# Changing a nanobody's interface with a DUF6465 family protein

The starting design was a nanobody that sat across a helix and the C-terminal strand of its target, a DUF6465 family protein from Bacillota. All structures and outcomes here were computed, and none came from an assay.

Target: MLKTKYVVQYQGNEVDMEALVKQAKIYWKQGGHKLSELKTLDIYVKPEESAAYYSINDEEQKGRISY

Starting nanobody: EVQLVESGGGLVQPGGSLRLSCAASGFTLSKRYMSWVRQAPGKGLEWIGRIYPTGMIFYNPSLESLVTISRDNSKNTLYLQMNSLRAEDTATYYCAREELEDDEVILEFKMDVWGQGTTVTVSS

Co-folded model of the target and the binder:
């Protein structure tokens, strides 16, 4: 099975996209939702802010992940 | 025996800065998920942030401008740097070790080891 790793590198720092996906899913559950209800997840990384923004299910829940 | 011991709390003036330490023993801190959590008097627990074994750090968005988490693996110690402190930041600050359950059904962090806490008071 192919294993993939996606990272963002910025000014000598590294952001692991898998960790961002996991964190967004955790926020989804904290919003009172089940993982089975997650249909789409969009993540927008802004390394200059040390943050990423996410949108789940076409903005049913959206937020900012500070890293 | 597994232990977490926080230190560095105390009285600080508004606008001041403070660095808290969390010394871990009985396990390798860099191989675990670790968090800082605080509890203001009469309030519930508020999660501050988490560091992954890989070194990736996530913060509570409401606190991100005030805090920085770091660790020194050679000292097996976790740190919380706090800046521009306000009276509402008065709280007992805890470090905690977390266990991740991550499978098809469950995605959950659970805090399995807690320190005793260190108290920060922000007052004139």
């Amino acid at each position: 099975m192919l294993k993939t790793k996606y990272v963002v590198q910025y000014q000598g720092n590294e952001v692991d996209m898998e960790a961002l996906v996991k964190q967004a899913k955790i926020y989804w559950k904290q919003g009172g939702h089940k993982l089975s209800e997650l249909k789409t997840l969009d993540i927008y990384v802004k390394p200059e802010e040390s943050a990423a923004y996410y949108s789940i299910n076409d903005e049913e829940q959206k937020g900012r992940i500070s890293y | 025996e597994v232990q977490l011991v926080e230190s560095g709390g105390g009285l600080v003036q508004p606008g001041g800065s403070l660095r808290l330490s969390c010394a871990a023993s009985g396990f390798t801190l860099s191989k675990r998920y670790m968090s800082w959590v605080r509890q203001a008097p009469g309030k519930g627990l508020e999660w501050i942030g988490r560091i992954y074994p890989t070194g990736m750090i996530f913060y509570n968005p409401s606190l991100e401008s005030l805090v920085t988490i770091s660790r020194d693996n050679s000292k097996n110690t976790l740190y919380l740097q706090m800046n521009s402190l306000r009276a509402e930041d008065t709280a007992t600050y805890y470090c905690a070790r977390e266990e991740l359950e991550d499978d098809e059904v469950i995605l959950e962090f659970k805090m399995d080891v807690w320190g005793q806490g260190t108290t920060v008071t922000v007052s004139s």

The nanobody's CDR2 covered target Ala19, Leu20, Gln23 and Ile65 through Tyr67, while framework Glu64 paired with target Arg64. CDR3 lay farther along the helix, against target Lys22, Lys25, Ile26 and Lys29. Numbering is sequential along each chain and follows no antibody scheme. Each design was compared with the incumbent, the best design up to that point.

## 1. Tyrosine 52 to valine

Binder Tyr52 rested against target Ala19. Valine was predicted to be tolerated, without advantage, and was not kept. It only grazed target Asp16, which gained a hydrogen bond from binder Thr54, while binder Tyr59 lost its backbone bond to target Ser66. These shifts may have offset each other.

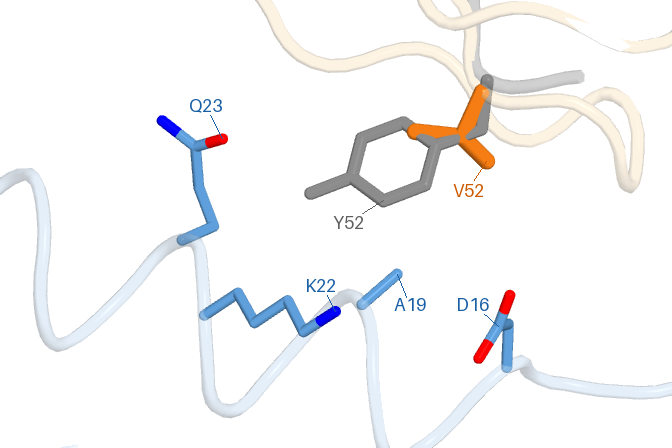
Tyrosine 52 (gray) to valine (orange), with target Asp16, Ala19, Lys22 and Gln23 in blue. Here and below, any dashes link polar atoms that lie close in one sampled model; the discussion ignores those that don't recur across predictions.

## 2. Tyrosine 59 to aspartate

Binder Tyr59 lay against target Ser66 and Tyr67, with a backbone hydrogen bond to the serine. Computed binding stayed about level, and the incumbent remained. The variant could not be placed reliably on the target, so this was weak evidence that the ring was dispensable.

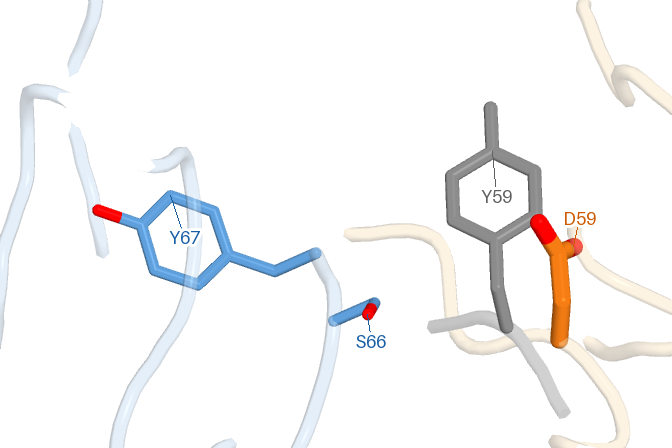
Tyrosine 59 to aspartate, with target Ser66 and Tyr67.

## 3. Valine 105 to methionine

Val105 in CDR3 only brushed target Leu35. The design ranked about the same and was set aside. Methionine made the same marginal contact, suggesting that a longer hydrophobic side chain found little to fill here.

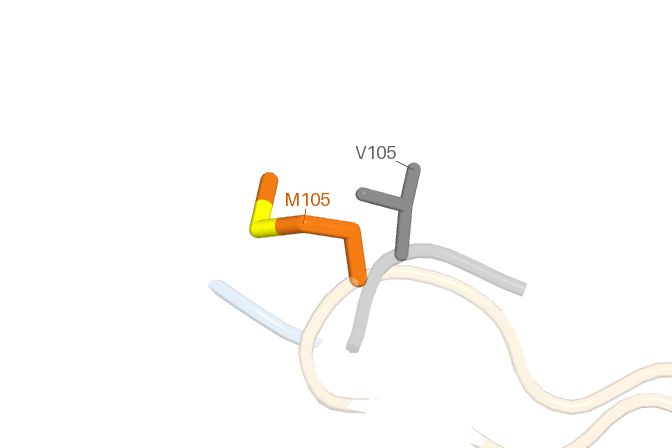
Valine 105 to methionine, with no target residue near enough to draw.

## 4. Phenylalanine 58 to isoleucine

Phe58 in CDR2 touched target Ala19, Leu20, Gln23, Ile65 and Tyr67, where helix met strand. Computed binding went up sharply, and this design became the incumbent.

Isoleucine kept only target Ala19, Gln23 and Ile65, and binder Thr54 gained a hydrogen bond to target Asp16. A compact, branched side chain may have let CDR2 settle better than the ring did, despite touching less of the target.

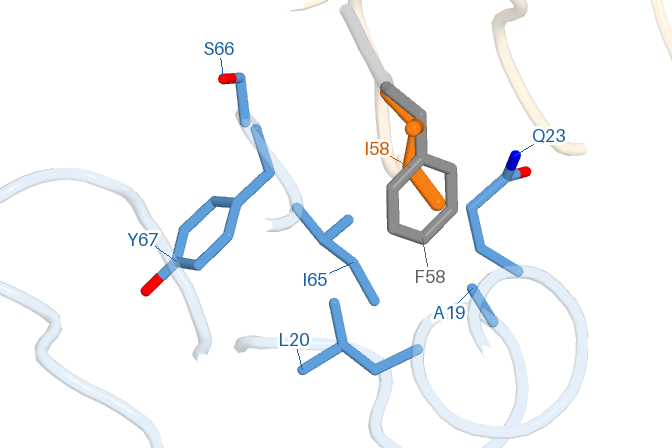
Phenylalanine 58 to isoleucine, with target Ala19, Leu20, Gln23, Ile65 and Tyr67.

## 5. Valine 105 to aspartate

Binder Val105 still made only glancing contact with target Leu35. The change was predicted to be neutral and was not adopted. Aspartate skimmed target Lys29, Leu35 and Ser36 without forming a salt bridge, consistent with a position on the rim of the interface.

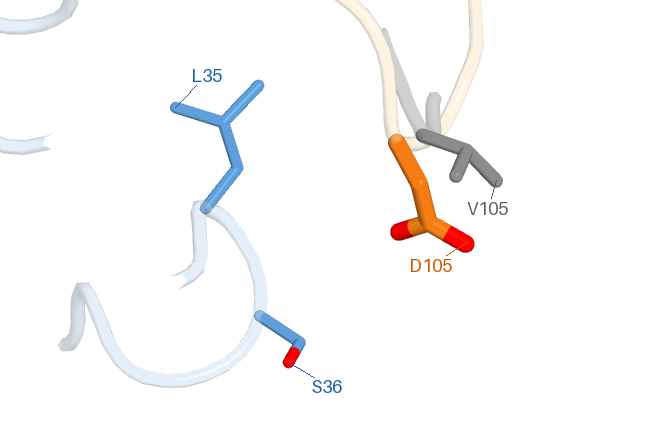
Valine 105 to aspartate, with target Leu35 and Ser36.

## 6. Glutamate 108 to arginine

Glu108 in CDR3 had no lasting contact with the target. Arginine was predicted to diminish binding. It found no stable partner either, so direct contacts did not explain the result. Reversing a negative charge near the target's lysine-rich helix may have been unfavorable.

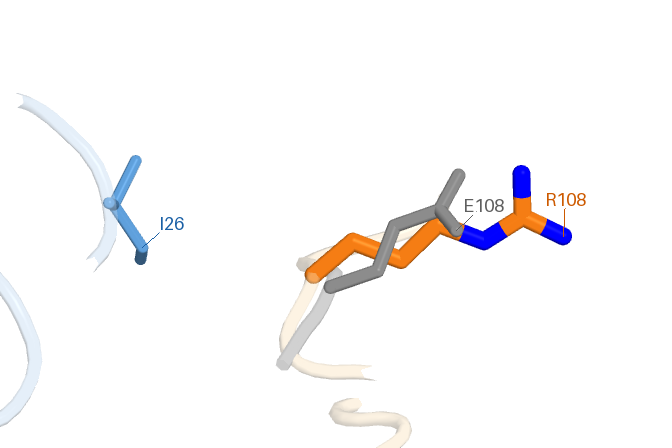
Glutamate 108 to arginine, with target Ile26.

## 7. Isoleucine 58 to valine and leucine 100 to phenylalanine

Binder Ile58 met target Ala19, Gln23 and Ile65, and binder Leu100 leaned on target Lys22. Together, the changes ranked lower.

Valine no longer reached Ala19. Phenylalanine still touched Lys22, but that lysine lost its salt bridge with binder Asp102 and its contact with binder Leu107, which picked up target Leu35. Either a gap under CDR2 or crowding in CDR3 could have been responsible.

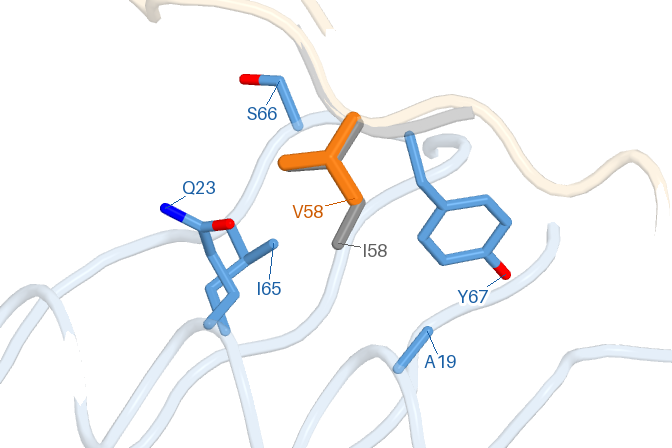
Isoleucine 58 to valine, with target Ala19, Gln23 and Ile65 through Tyr67.

## 8. Leucine 100 to isoleucine

Binder Leu100 lay along target Lys22. With isoleucine, computed binding hardly moved, and leucine stayed.

Isoleucine preserved that contact. Binder Tyr52 gained a hydrogen bond to target Gln23, and binder Asp102 and Glu108 formed salt bridges with target Lys25 and Lys29, respectively, while binder Leu107 left Lys22. Exposed polar pairs compete with water, which may be why they brought no net gain.

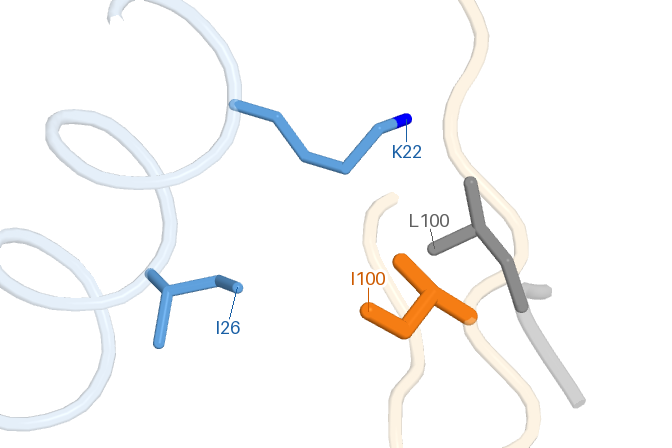
Leucine 100 to isoleucine, with target Lys22 and Ile26.

## 9. Leucine 100 to glutamine

This change put a polar amide where binder Leu100 touched target Lys22. It was predicted to be damaging.

Glutamine held no consistent contact, Lys22 lost binder Asp102 and Leu107 as partners, and binder Tyr59 packed less against target Ser66. Lysine has a hydrocarbon stem below its charged tip, and leucine probably helped hold that stem in place.

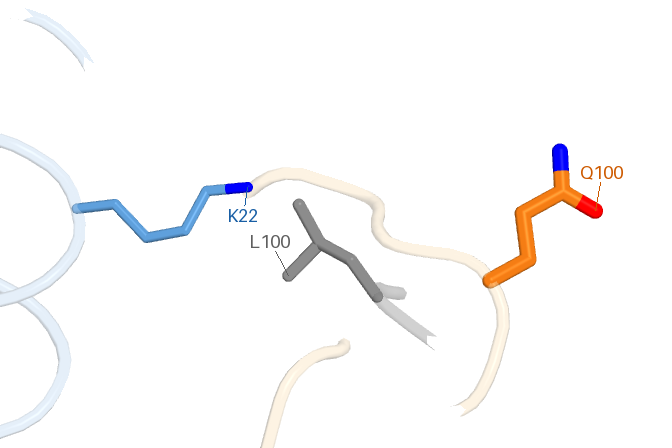
Leucine 100 to glutamine, with target Lys22.

## 10. Glutamate 108 to phenylalanine

Binder Glu108, without a steady target partner in the incumbent, was exchanged for an aromatic ring. Computed binding went down. Phenylalanine merely grazed target Lys29. Since neutral and positive replacements both fared worse, the glutamate may have contributed through longer-range attraction or by supporting the loop's shape.

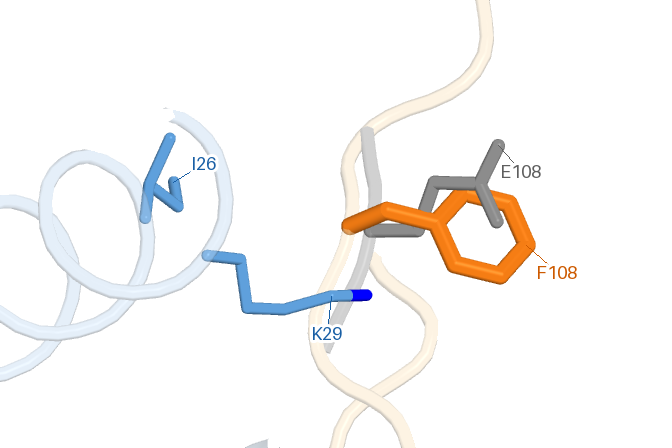
Glutamate 108 to phenylalanine, with target Ile26 and Lys29.

## 11. Leucine 107 to isoleucine

Leu107 in CDR3 sat against target Lys22, Lys25 and Ile26, and its backbone hydrogen-bonded to target Lys29. Isoleucine was predicted to boost binding and was carried forward.

It kept the side-chain contacts and added target Leu35, although the hydrogen bond disappeared. Branching closer to the backbone apparently suited this patch of lysine stems and aliphatic side chains enough to outweigh that loss.

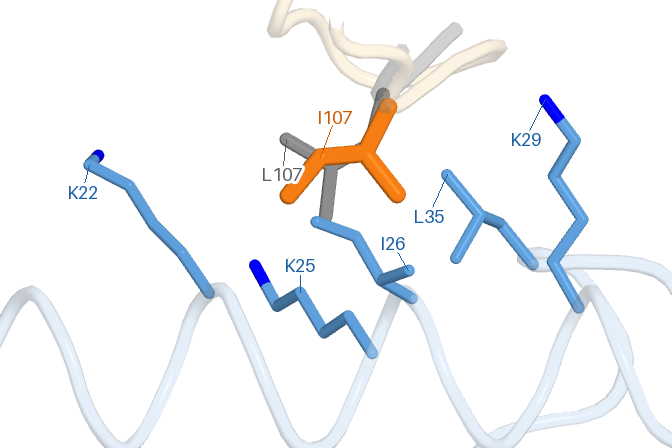
Leucine 107 to isoleucine, with target Lys22, Lys25, Ile26, Lys29 and Leu35.

## 12. Isoleucine 107 to valine

Binder Ile107 spanned target Lys22, Lys25, Ile26 and Leu35. The valine design ranked lower. It lost Lys22 and retained the others. Valine branches like isoleucine but has one carbon fewer, so reach seemed to matter as well as shape.

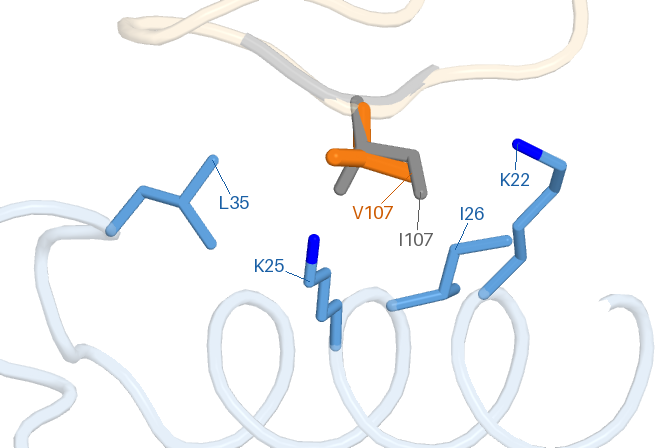
Isoleucine 107 to valine, with target Lys22, Lys25, Ile26 and Leu35.

## 13. Leucine 100 to valine and aspartate 102 to tyrosine

Both binder residues engaged target Lys22, Leu100 by packing and Asp102 through a salt bridge. Computed binding went down steeply, and no reliable pose emerged. Shortening one partner and removing the other's charge may have released the lysine, though neither change was tested alone.

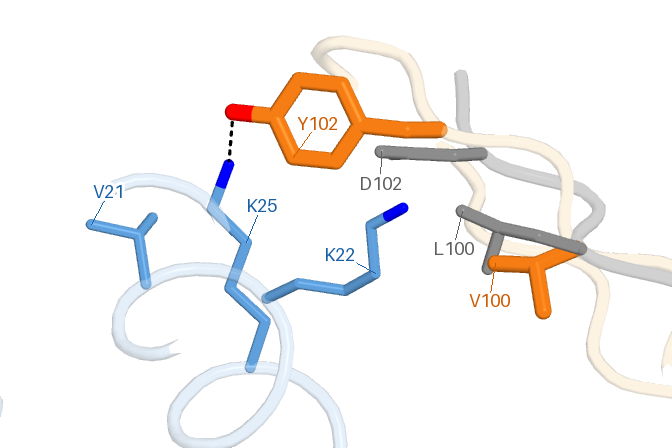
Leucine 100 to valine and aspartate 102 to tyrosine, with target Val21, Lys22 and Lys25.

## 14. Phenylalanine 109 to valine

Phe109 in CDR3 rested on target Ile26. The change was predicted to diminish binding. Valine still touched Ile26, and binder Asp102 even gained a salt bridge with target Lys25. The ring probably covered the isoleucine more fully or braced the loop better.

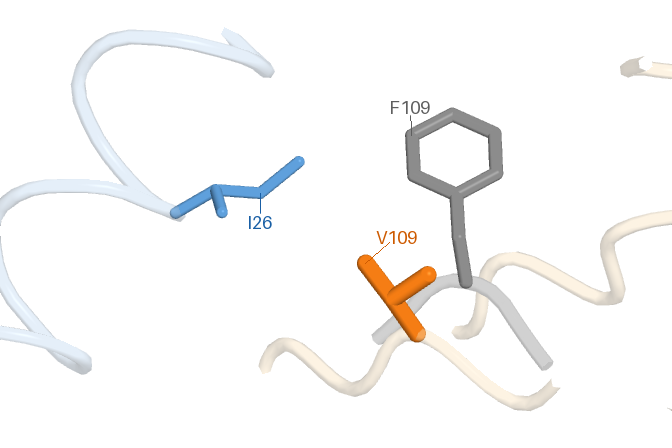
Phenylalanine 109 to valine, with target Ile26.

## 15. Tyrosine 52 to tryptophan and valine 105 to aspartate

Binder Tyr52 contacted target Ala19, while binder Val105 brushed target Leu35. The pair was predicted to be advantageous, and both changes entered the incumbent.

Tryptophan reached target Lys22 as well as Ala19, aspartate lightly touched target Lys29 and Leu35, and binder Met56 lost target Val15. Because the aspartate had been neutral in design 5, the larger ring was the likelier contributor, but tryptophan was never tested alone.

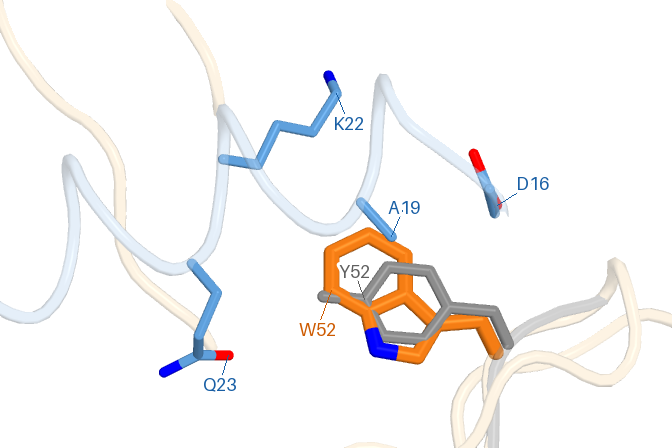
Tyrosine 52 to tryptophan, with target Asp16, Ala19, Lys22 and Gln23.

## 16. Arginine 50 to threonine and glutamate 104 to leucine

Binder Arg50 hydrogen-bonded to target Gln23, and binder Glu104 just reached target Leu35. This design ranked far lower and had no dependable pose. Losing the arginine's bond was a plausible cause, as was removing negative charge from CDR3, and the two could not be separated.

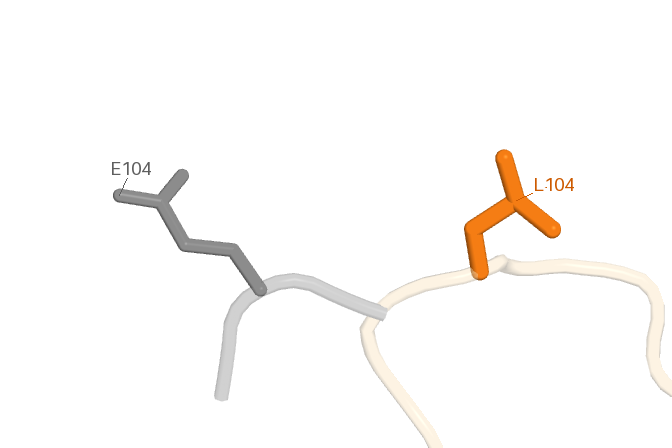
Glutamate 104 to leucine, laid onto the incumbent's pose, with no target residue near enough to draw.

## 17. Isoleucine 58 to aspartate

Binder Ile58 nestled among target Ala19, Gln23 and Ile65. Aspartate was predicted to be severely damaging. The complex was too uncertain to show new contacts, but burying a charge in this largely nonpolar spot would likely have been costly.

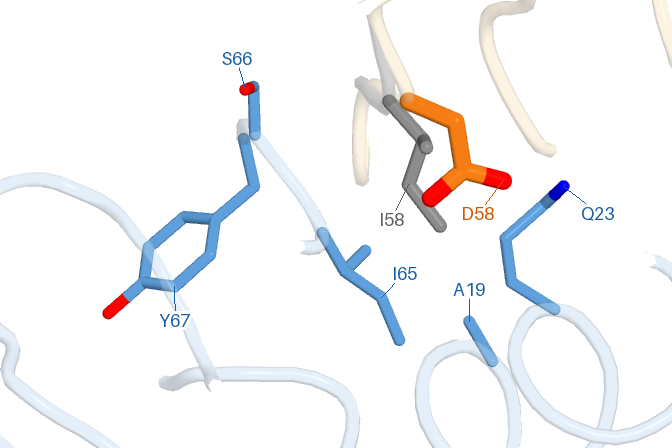
Isoleucine 58 to aspartate, laid onto the incumbent's pose, with target Ala19, Gln23 and Ile65 through Tyr67.

## The best design and what the target wanted

Design 15 was the best overall and ranked far higher than the start. It carried tyrosine 52 to tryptophan, phenylalanine 58 to isoleucine, valine 105 to aspartate and leucine 107 to isoleucine, and its interface was predicted with confidence.

Final nanobody: EVQLVESGGGLVQPGGSLRLSCAASGFTLSKRYMSWVRQAPGKGLEWIGRIWPTGMIIYNPSLESLVTISRDNSKNTLYLQMNSLRAEDTATYYCAREELEDDEDIIEFKMDVWGQGTTVTVSS

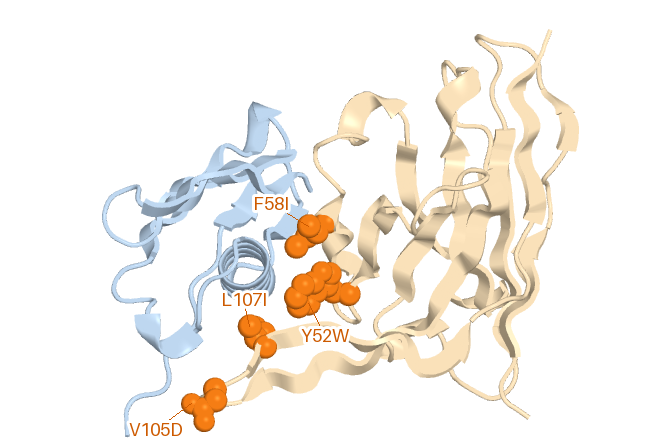
The final complex, with the target pale blue, the binder pale orange and side chains that differ from the start as orange spheres.

In CDR2, the predictions favored isoleucine at 58, between the target's helix and strand, and probably a broad aromatic ring at 52, over target Ala19 and Lys22. Around them, binder Arg50, Thr54 and Tyr59 hydrogen-bonded to target Gln23, Asp16 and Ser66, respectively. Binder Met56 added packing and framework Glu64 paired with target Arg64, though neither was varied.

In CDR3, they favored nonpolar cover for the target's lysine stems and Ile26: leucine or isoleucine at 100, isoleucine at 107 and phenylalanine at 109. Acidic neighbors appeared to complement the lysines, with Asp102 forming a salt bridge and Glu108 worth keeping, while position 105 was permissive.

The predictions argued against aspartate or phenylalanine at binder position 58, glutamine at 100, arginine or phenylalanine at 108, shrinking 107 or 109 to valine, and combinations that removed Arg50 or Asp102.